The target, a response regulatory domain-containing protein: MSMRCLLVDDSIRFLEAARSLLERDGIPVVGVALSGTEALAQAAELTPDIVLVDLELDGESGFDVAVELTRSVSCVIILISTHALDDVQELVAGSPARGFLPKSALSARAIRELLGGDGEGPPA

The starting design, a 92-residue minibinder: SLSEEELREKARALKEFIMSKLADEDEEIDDKEIAERLRGDFGYDAEDAITMAKMLKRQINAAKSKEEAKEYVAEFIEAIIKIEEERKRRSQ

Predicted complex (target, then binder):
């Protein structure tokens, strides 16, 4: 199944590296956004299945962007950060996100595990 | 910002550095050293440099063969060139 992905992060270097990595492994990146405003506009236009949102956007909270995205489009949110989950666990748990990934651990496999981990087996 | 010629020279040097580490069976890829080169030669800030270096290291470690690891390194280098060319175009 092809999962159309929108990436939201204020670093163009990270966005393009993440795009290359995800597309190599079969997750199409239909857009990249440098801000919450851009993310909302692109999500409305592109209707992505998945949106990866950096918690630390310049001048904005990625948590707030994730909330607004879920109000605007039917999409699955994955939060990303340079911080480990333990450092942001409360924020992530209170968010509309399906899951969280450290930026350095981003991969198509990790995304698929978050999305397919709804089975009755133990989490990975 | 780097000229087109400087960018290609620095990208080639980085590629050769990483490839030499892959060829040496006694050496592991050091993400800190790759990050230092990204900062020094390409002007990356510290967060981007270490994040991208760790992403590459994870790909290399997950590779099923040395040939696949070399392909990931080549793709990483091409991505850097593309990113920096795009940034230069936007800054003009």
């Amino acid at each position: 199944m092809s999962m159309r992905c929108l990436l939201v992060d204020d670093s163009i270097r990270f966005l393009e590296a993440a795009r290359s990595l995800l597309e190599r492994d079969g997750i199409p990146v239909v857009g990249v956004a440098l801000s919450g405003t851009e993310a909302l506009a692109q999500a409305a236009e592109l209707t992505p299945d998945i949106v990866l949102v950096d918690l630390e956007l310049d001048g904005e909270s990625g948590f707030d962007v994730a909330v607004e995205l879920t109000r605007s489009v039917s999409c699955v949110i994955i939060l990303i950060s340079t911080h480990a989950l333990d450092d942001v666990q409360e924020l992530v748990a209170g968010s509309p996100a399906r899951g969280f990934l450290p930026k350095s651990a981003l991969s198509a496999r990790a995304i698929r595990e978050l999305l397919g981990g709804d089975g009755e087996g133990p989490p990975a | 910002s780097l000229s087109e010629e400087e960018l290609r020279e620095k990208a080639r040097a980085l590629k050769e550095f990483i490839m030499s580490k892959l060829a040496d069976e006694d050496e592991e890829i050091d993400d800190k050293e790759i990050a230092e080169r990204l900062r020094g030669d390409f002007g990356y800030d510290a967060e981007d440099a270490i994040t991208m270096a760790k992403m590459l290291k994870r790909q290399i470690n997950a590779a099923k063969s040395k040939e696949e690891a070399k392909e990931y390194v080549a793709e990483f280098i091409e991505a850097i060139i593309k990113i920096e060319e795009e940034r230069k175009r936007r800054s003009q």

The site is mostly helical, formed mainly by target residues from Ser11 to Arg24 and a second stretch around Ser104. The binder covers it chiefly with helices 3 and 4. All structures and binding effects described here are computed, and none is measured. Each trial alters the parent sequence, meaning the best design so far.

## Trial 1: E28D

Binder Glu28 lies in a loop with no lasting target contact. What does E28D do?

Prediction: Predicted affinity is about the same. Asp28 also stays clear of the target, which probably explains why shortening this acid matters little.

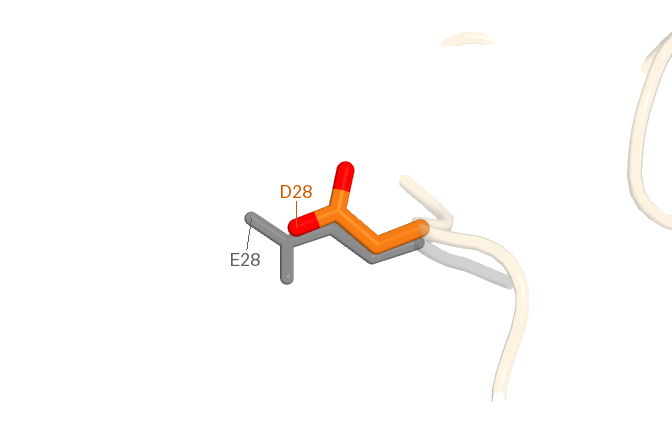
E28D, with the old side chain gray and the new one orange; target residues, blue elsewhere, are too distant to appear. In every panel, a dashed line is a polar contact in that particular model; the text follows the consensus of the predictions, so the two can differ.

## Trial 2: I83V

In helix 4, Ile83 rests against target Arg13 and Glu16. How does the smaller I83V fare?

Prediction: The predicted effect is positive, and I83V enters the parent sequence. Val83 touches the same two residues, so the contacts leave the gain unexplained.

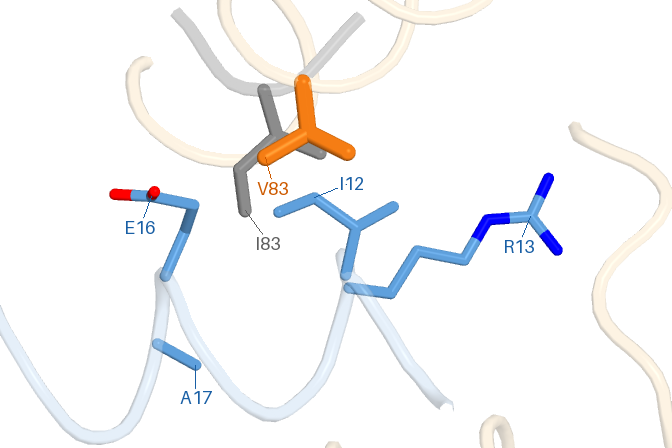
I83V beside target Ile12, Arg13, Glu16 and Ala17.

## Trial 3: K54L

Lys54 of helix 3 touches target Ser104. What happens when K54L removes its charge?

Prediction: Expected binding hardly changes, and Lys54 stays. Leucine meets the same serine, suggesting that this contact needs no charge.

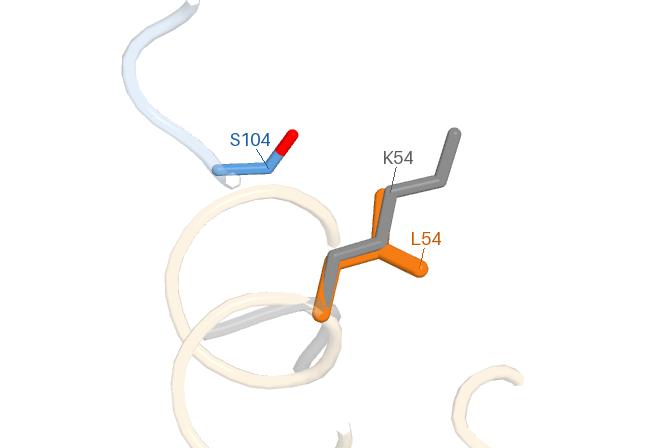
K54L beside target Ser104.

## Trial 4: E84G

Glu84 in helix 4 forms a salt bridge with target Arg13. What follows from E84G?

Prediction: Predicted affinity is far lower, and the binder cannot be placed reliably. The lost charge pair is a likely cause, and glycine may also loosen the helix.

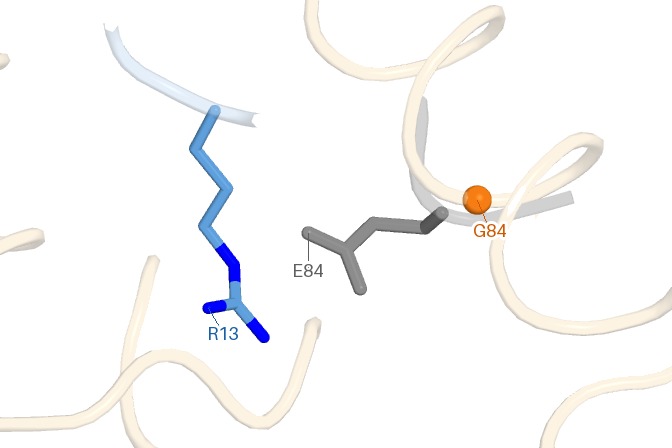
E84G near target Arg13.

## Trial 5: Y44Q

The binder's loop residue Tyr44 lies against target Arg13. How does Y44Q compare?

Prediction: This variant is expected to be a much weaker binder. Gln44 still touches the arginine, while binder Arg87 leaves target Ile12. An aromatic ring may support arginine's flat, charged group better than an amide does.

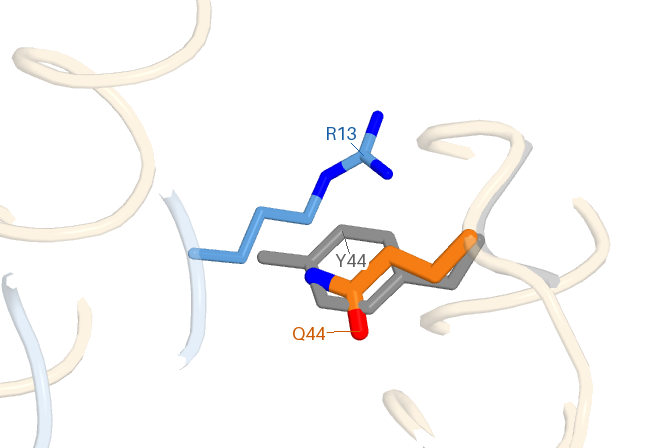
Y44Q beside target Arg13.

## Trial 6: Q59N

Gln59 in helix 3 contacts target Leu21. What comes of shortening it with Q59N?

Prediction: Predicted affinity is far higher, and Q59N joins the parent sequence. Asn59 touches target Leu21 and Ser107 and hydrogen-bonds to the backbone of target Leu106. Binder Met52 gains target Phe14, and binder Met55 gains target Ala18 and Leu21. The shorter amide may seat helix 3 more closely, outweighing the loss of binder Glu75's salt bridge to target Arg24 and binder Arg87's contact with target Ile12.

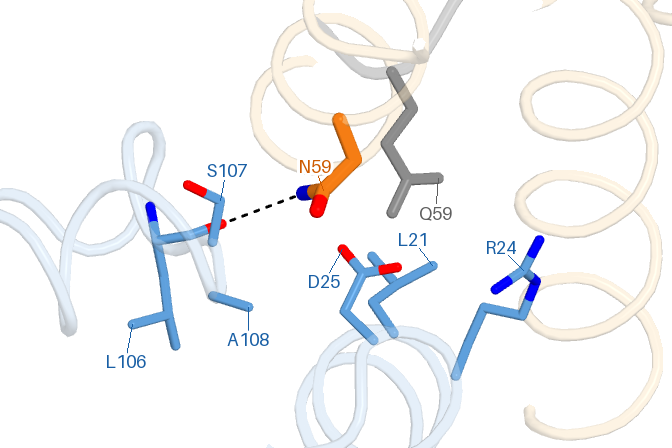
Q59N with target residues including Leu21, Leu106 and Ser107.

## Trial 7: D48N/V83M

Asp48 in helix 3 hydrogen-bonds to target Ser11, and Val83 in helix 4 meets target Arg13 and Glu16. What does D48N/V83M do?

Prediction: The predicted effect is strongly negative, with no dependable bound arrangement. Lost charge at 48 or added bulk at 83 could be responsible, but the trial cannot separate them.

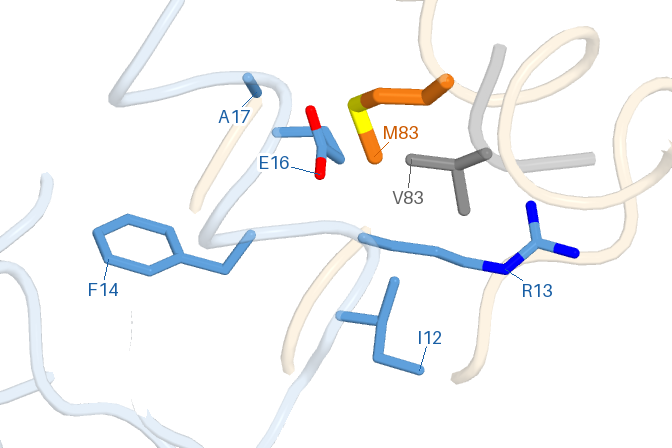
V83M among target Ile12, Arg13, Phe14, Glu16 and Ala17.

## Trial 8: E84W

What if E84W puts a large aromatic in place of binder Glu84, the salt-bridge partner of target Arg13?

Prediction: A much weaker binder is expected, and its position on the target is uncertain. Glycine and tryptophan differ greatly in size yet fare alike, which points to the missing negative charge.

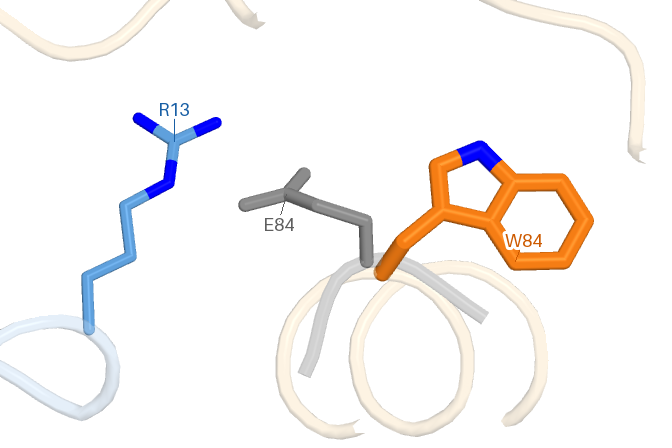
E84W laid onto the earlier design's pose, near target Arg13.

## Trial 9: D48E

Binder Asp48 hydrogen-bonds to target Ser11. How does the longer acid of D48E fare?

Prediction: The predicted effect is neutral, so Asp48 remains. Glu48 keeps that bond and adds packing and a salt bridge with target Arg13, but binder Gly43 loses its backbone hydrogen bond to that arginine. Gain and loss may cancel.

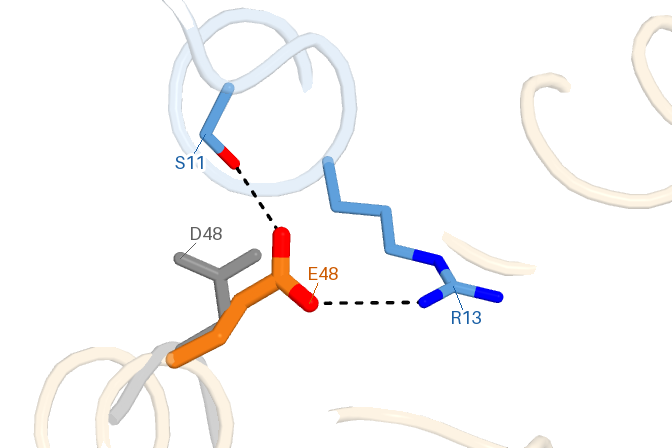
D48E beside target Ser11 and Arg13.

## Trial 10: F76H/R87W

In helix 4, Phe76 touches target Ala17, and Arg87 sits near the like-charged target Arg13. What follows from F76H/R87W?

Prediction: Predicted affinity is much lower. His76 only grazes the alanine, Trp87 meets target Ile12, and binder Glu75 regains its salt bridge to target Arg24. Binder Thr51 loses target Phe14, and binder Met55 loses target Ala18 and Leu106. Looser nonpolar packing may be the cause, though neither replacement can be singled out.

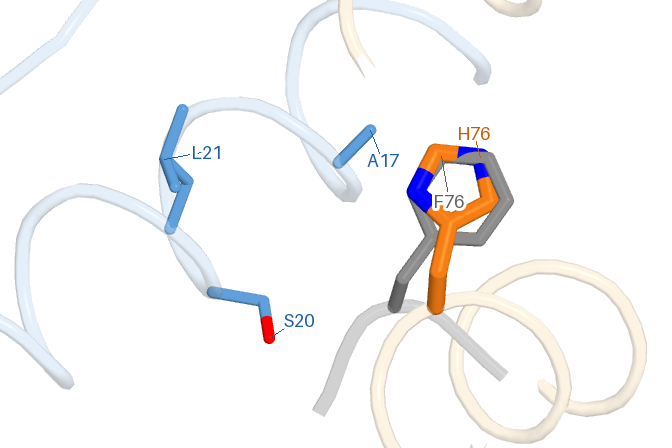
F76H near target Ala17, Ser20 and Leu21.

## Trial 11: M55S

From helix 3, Met55 contacts target Phe14, Ala17, Ala18, Leu21, Ser104 and Leu106, and its backbone hydrogen-bonds to that serine's backbone. What does M55S do?

Prediction: The predicted effect is sharply negative, and no reliable placement emerges. Small, polar serine probably cannot fill the largely hydrophobic patch that methionine covers.

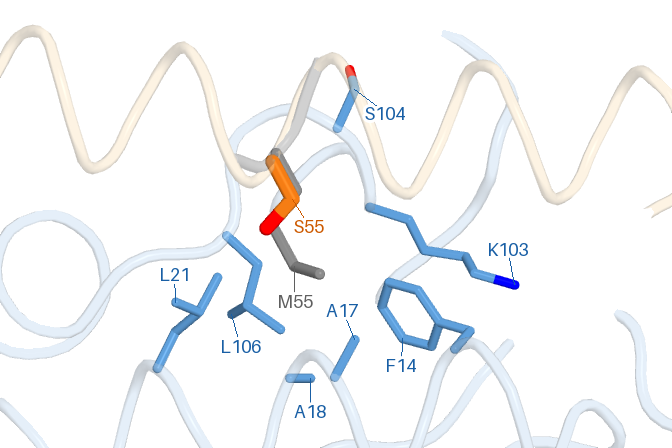
M55S laid onto the earlier design's pose, with target residues including Phe14, Ala18, Leu21 and Leu106.

## Trial 12: F76T

Binder Phe76 leans on target Ala17. What happens with F76T alone?

Prediction: Predicted affinity is far lower. Thr76 makes no lasting target contact, and binder Met52 shifts from target Arg13 and Phe14 to Ala17, among other rearrangements. The phenyl ring may therefore hold neighbouring side chains in place as well as touching the target.

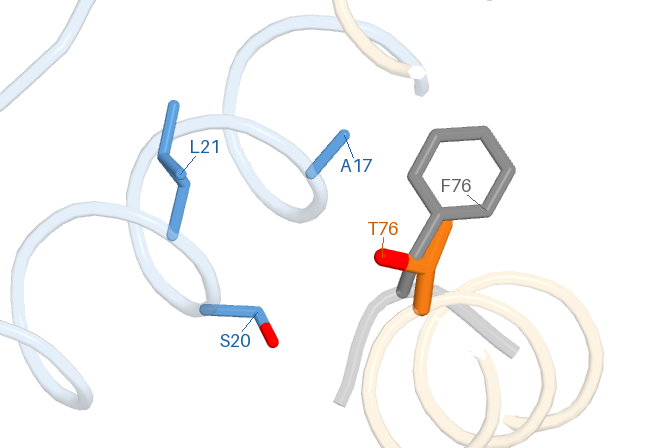
F76T near target Ala17, Ser20 and Leu21.

## Trial 13: Y44W

Binder Tyr44 lies against target Arg13. How does the larger ring of Y44W compare?

Prediction: The variant is expected to be a weaker binder. Trp44 keeps the contact, and new ones form elsewhere with target Ala17 and Leu21, but binder Met52 loses target Arg13 and binder Met55 loses target Phe14. Taken with Y44Q, this suggests that both ring character and size matter.

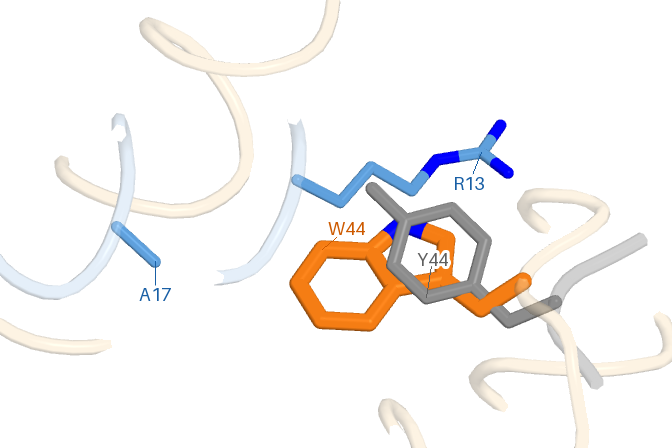
Y44W with target Arg13 and Ala17.

## Trial 14: F76Y/R87F

With binder Phe76 on target Ala17 and binder Arg87 near target Arg13, what does F76Y/R87F bring?

Prediction: The predicted effect is strongly negative. Tyr76 has no stable target contact, and Phe87 just brushes target Ile12. Binder Met52 again trades target Arg13 and Phe14 for Ala17, and binder Met55 loses target Ala18. Disturbed central packing is a plausible reason, arising from either replacement or both.

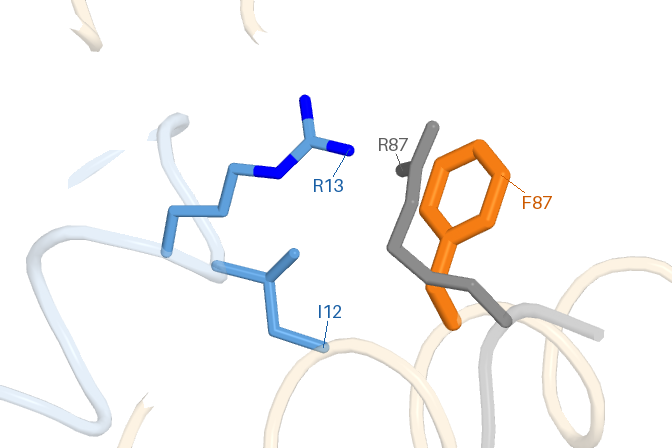
R87F near target Ile12 and Arg13.

## Trial 15: R58N/E71D

Arg58 in helix 3 touches target Ala105, while Glu71 in helix 4 forms a salt bridge with target Arg24. What follows from R58N/E71D?

Prediction: A stronger binder is expected, and both replacements enter the parent sequence. Asn58 hydrogen-bonds to the backbone of target Ser104, Asp71 keeps the salt bridge, and binder Glu68 now rests against the same arginine. Binder Glu47 loses a hydrogen bond to target Thr82, and binder Asn59 leaves target Ser107. The shorter side chains may fit more snugly, but their separate contributions are unknown.

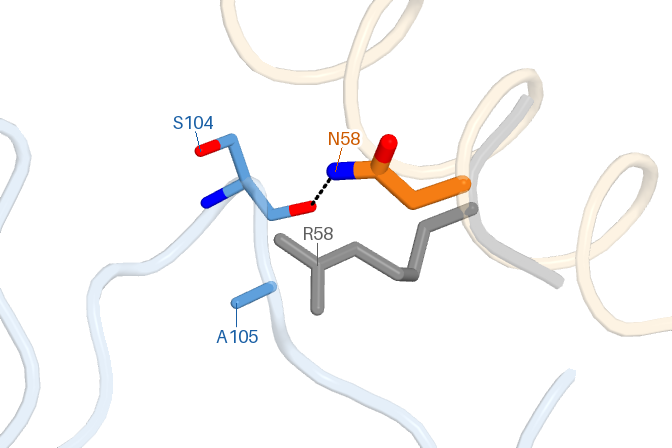
R58N beside target Ser104 and Ala105.

## Trial 16: K82R

Lys82 in helix 4 makes a salt bridge with target Glu16, close to the like-charged target Arg19. What does K82R change?

Prediction: Predicted affinity stays about level, and Lys82 is retained. Arg82 keeps the bridge and adds a hydrogen bond to target Ser20, which may merely substitute for one to water.

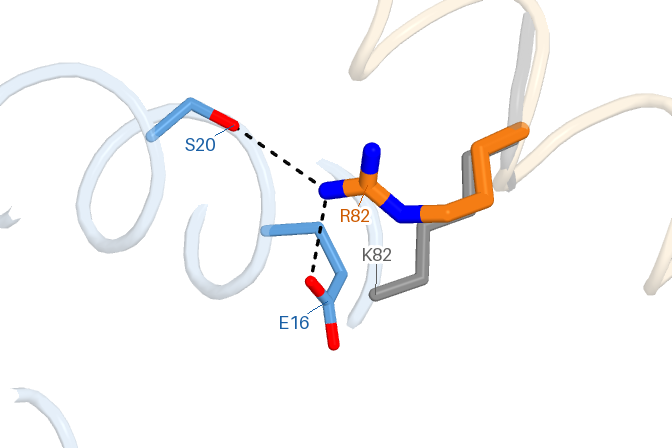
K82R beside target Glu16 and Ser20.

## Trial 17: E75I

Glu75 in helix 4 touches target Ser20 and Arg24. How does the nonpolar E75I fare?

Prediction: Expected binding is essentially unchanged, and Glu75 stays. Ile75 keeps both contacts and adds target Leu21, so this position seems to accept either chemistry.

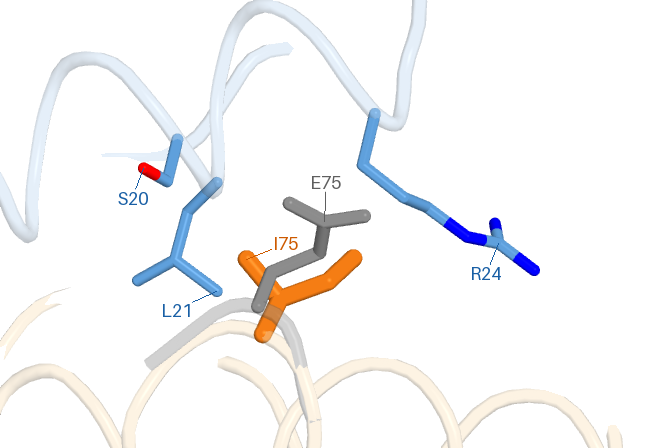
E75I beside target Ser20, Leu21 and Arg24.

## Trial 18: Y72R

Tyr72 in helix 4 lies across target Leu21, Arg24 and Asp25, hydrogen-bonding to the aspartate. What does Y72R do?

Prediction: Predicted affinity is much lower. Arg72 forms a salt bridge with target Asp25, but loses Leu21 and brings positive charge beside Arg24. Binder Met55 and Asn59 also lose their links to target Leu106. Repulsion and lost packing probably outweigh the new charge pair.

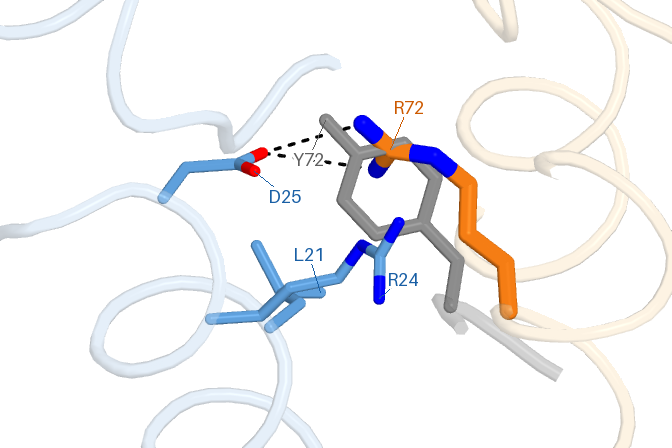
Y72R beside target Leu21, Arg24 and Asp25.

## What this target wants

The best design carries R58N/Q59N/E71D/I83V and is expected to be a far stronger binder than the start: SLSEEELREKARALKEFIMSKLADEDEEIDDKEIAERLRGDFGYDAEDAITMAKMLKNNINAAKSKEEAKDYVAEFIEAIIKVEEERKRRSQ

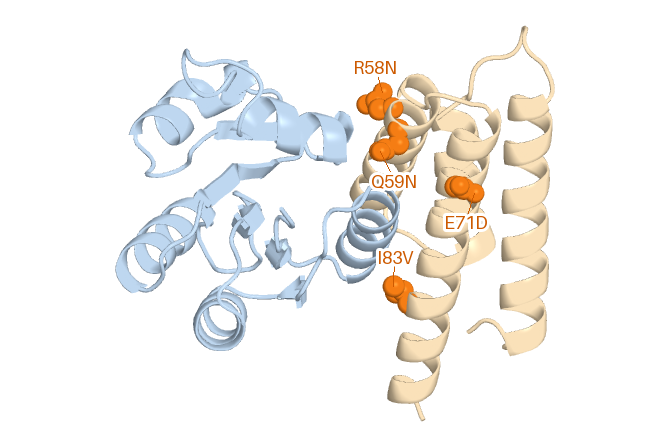
The final complex, target pale blue and binder pale orange, with side chains that differ from the start as orange spheres.

The predictions favor a nonpolar centre, with a long hydrophobic side chain like binder Met55 over target Phe14, Ala18, Leu21 and Leu106, and binder Phe76 on target Ala17. Alongside it, they favor short amides that hydrogen-bond to the target backbone: binder Asn59 and possibly Asn58, which is tested only together with Asp71.

Around target Arg13, the preferred binder residues are an acid at 84, tyrosine at 44 and a compact valine at 83, while either acid serves at 48. Around target Arg24, they are tyrosine at 72, with acids at 68 and 71 supplying salt bridges. Binder positions 28, 54, 75 and 82 tolerate the replacements tried.

The predictions disfavor small polar residues at binder positions 55 and 76, removal of the acid at 84, loss or enlargement of the ring at 44, and arginine at 72. An added contact does not by itself raise predicted affinity, especially when the central packing loosens in exchange.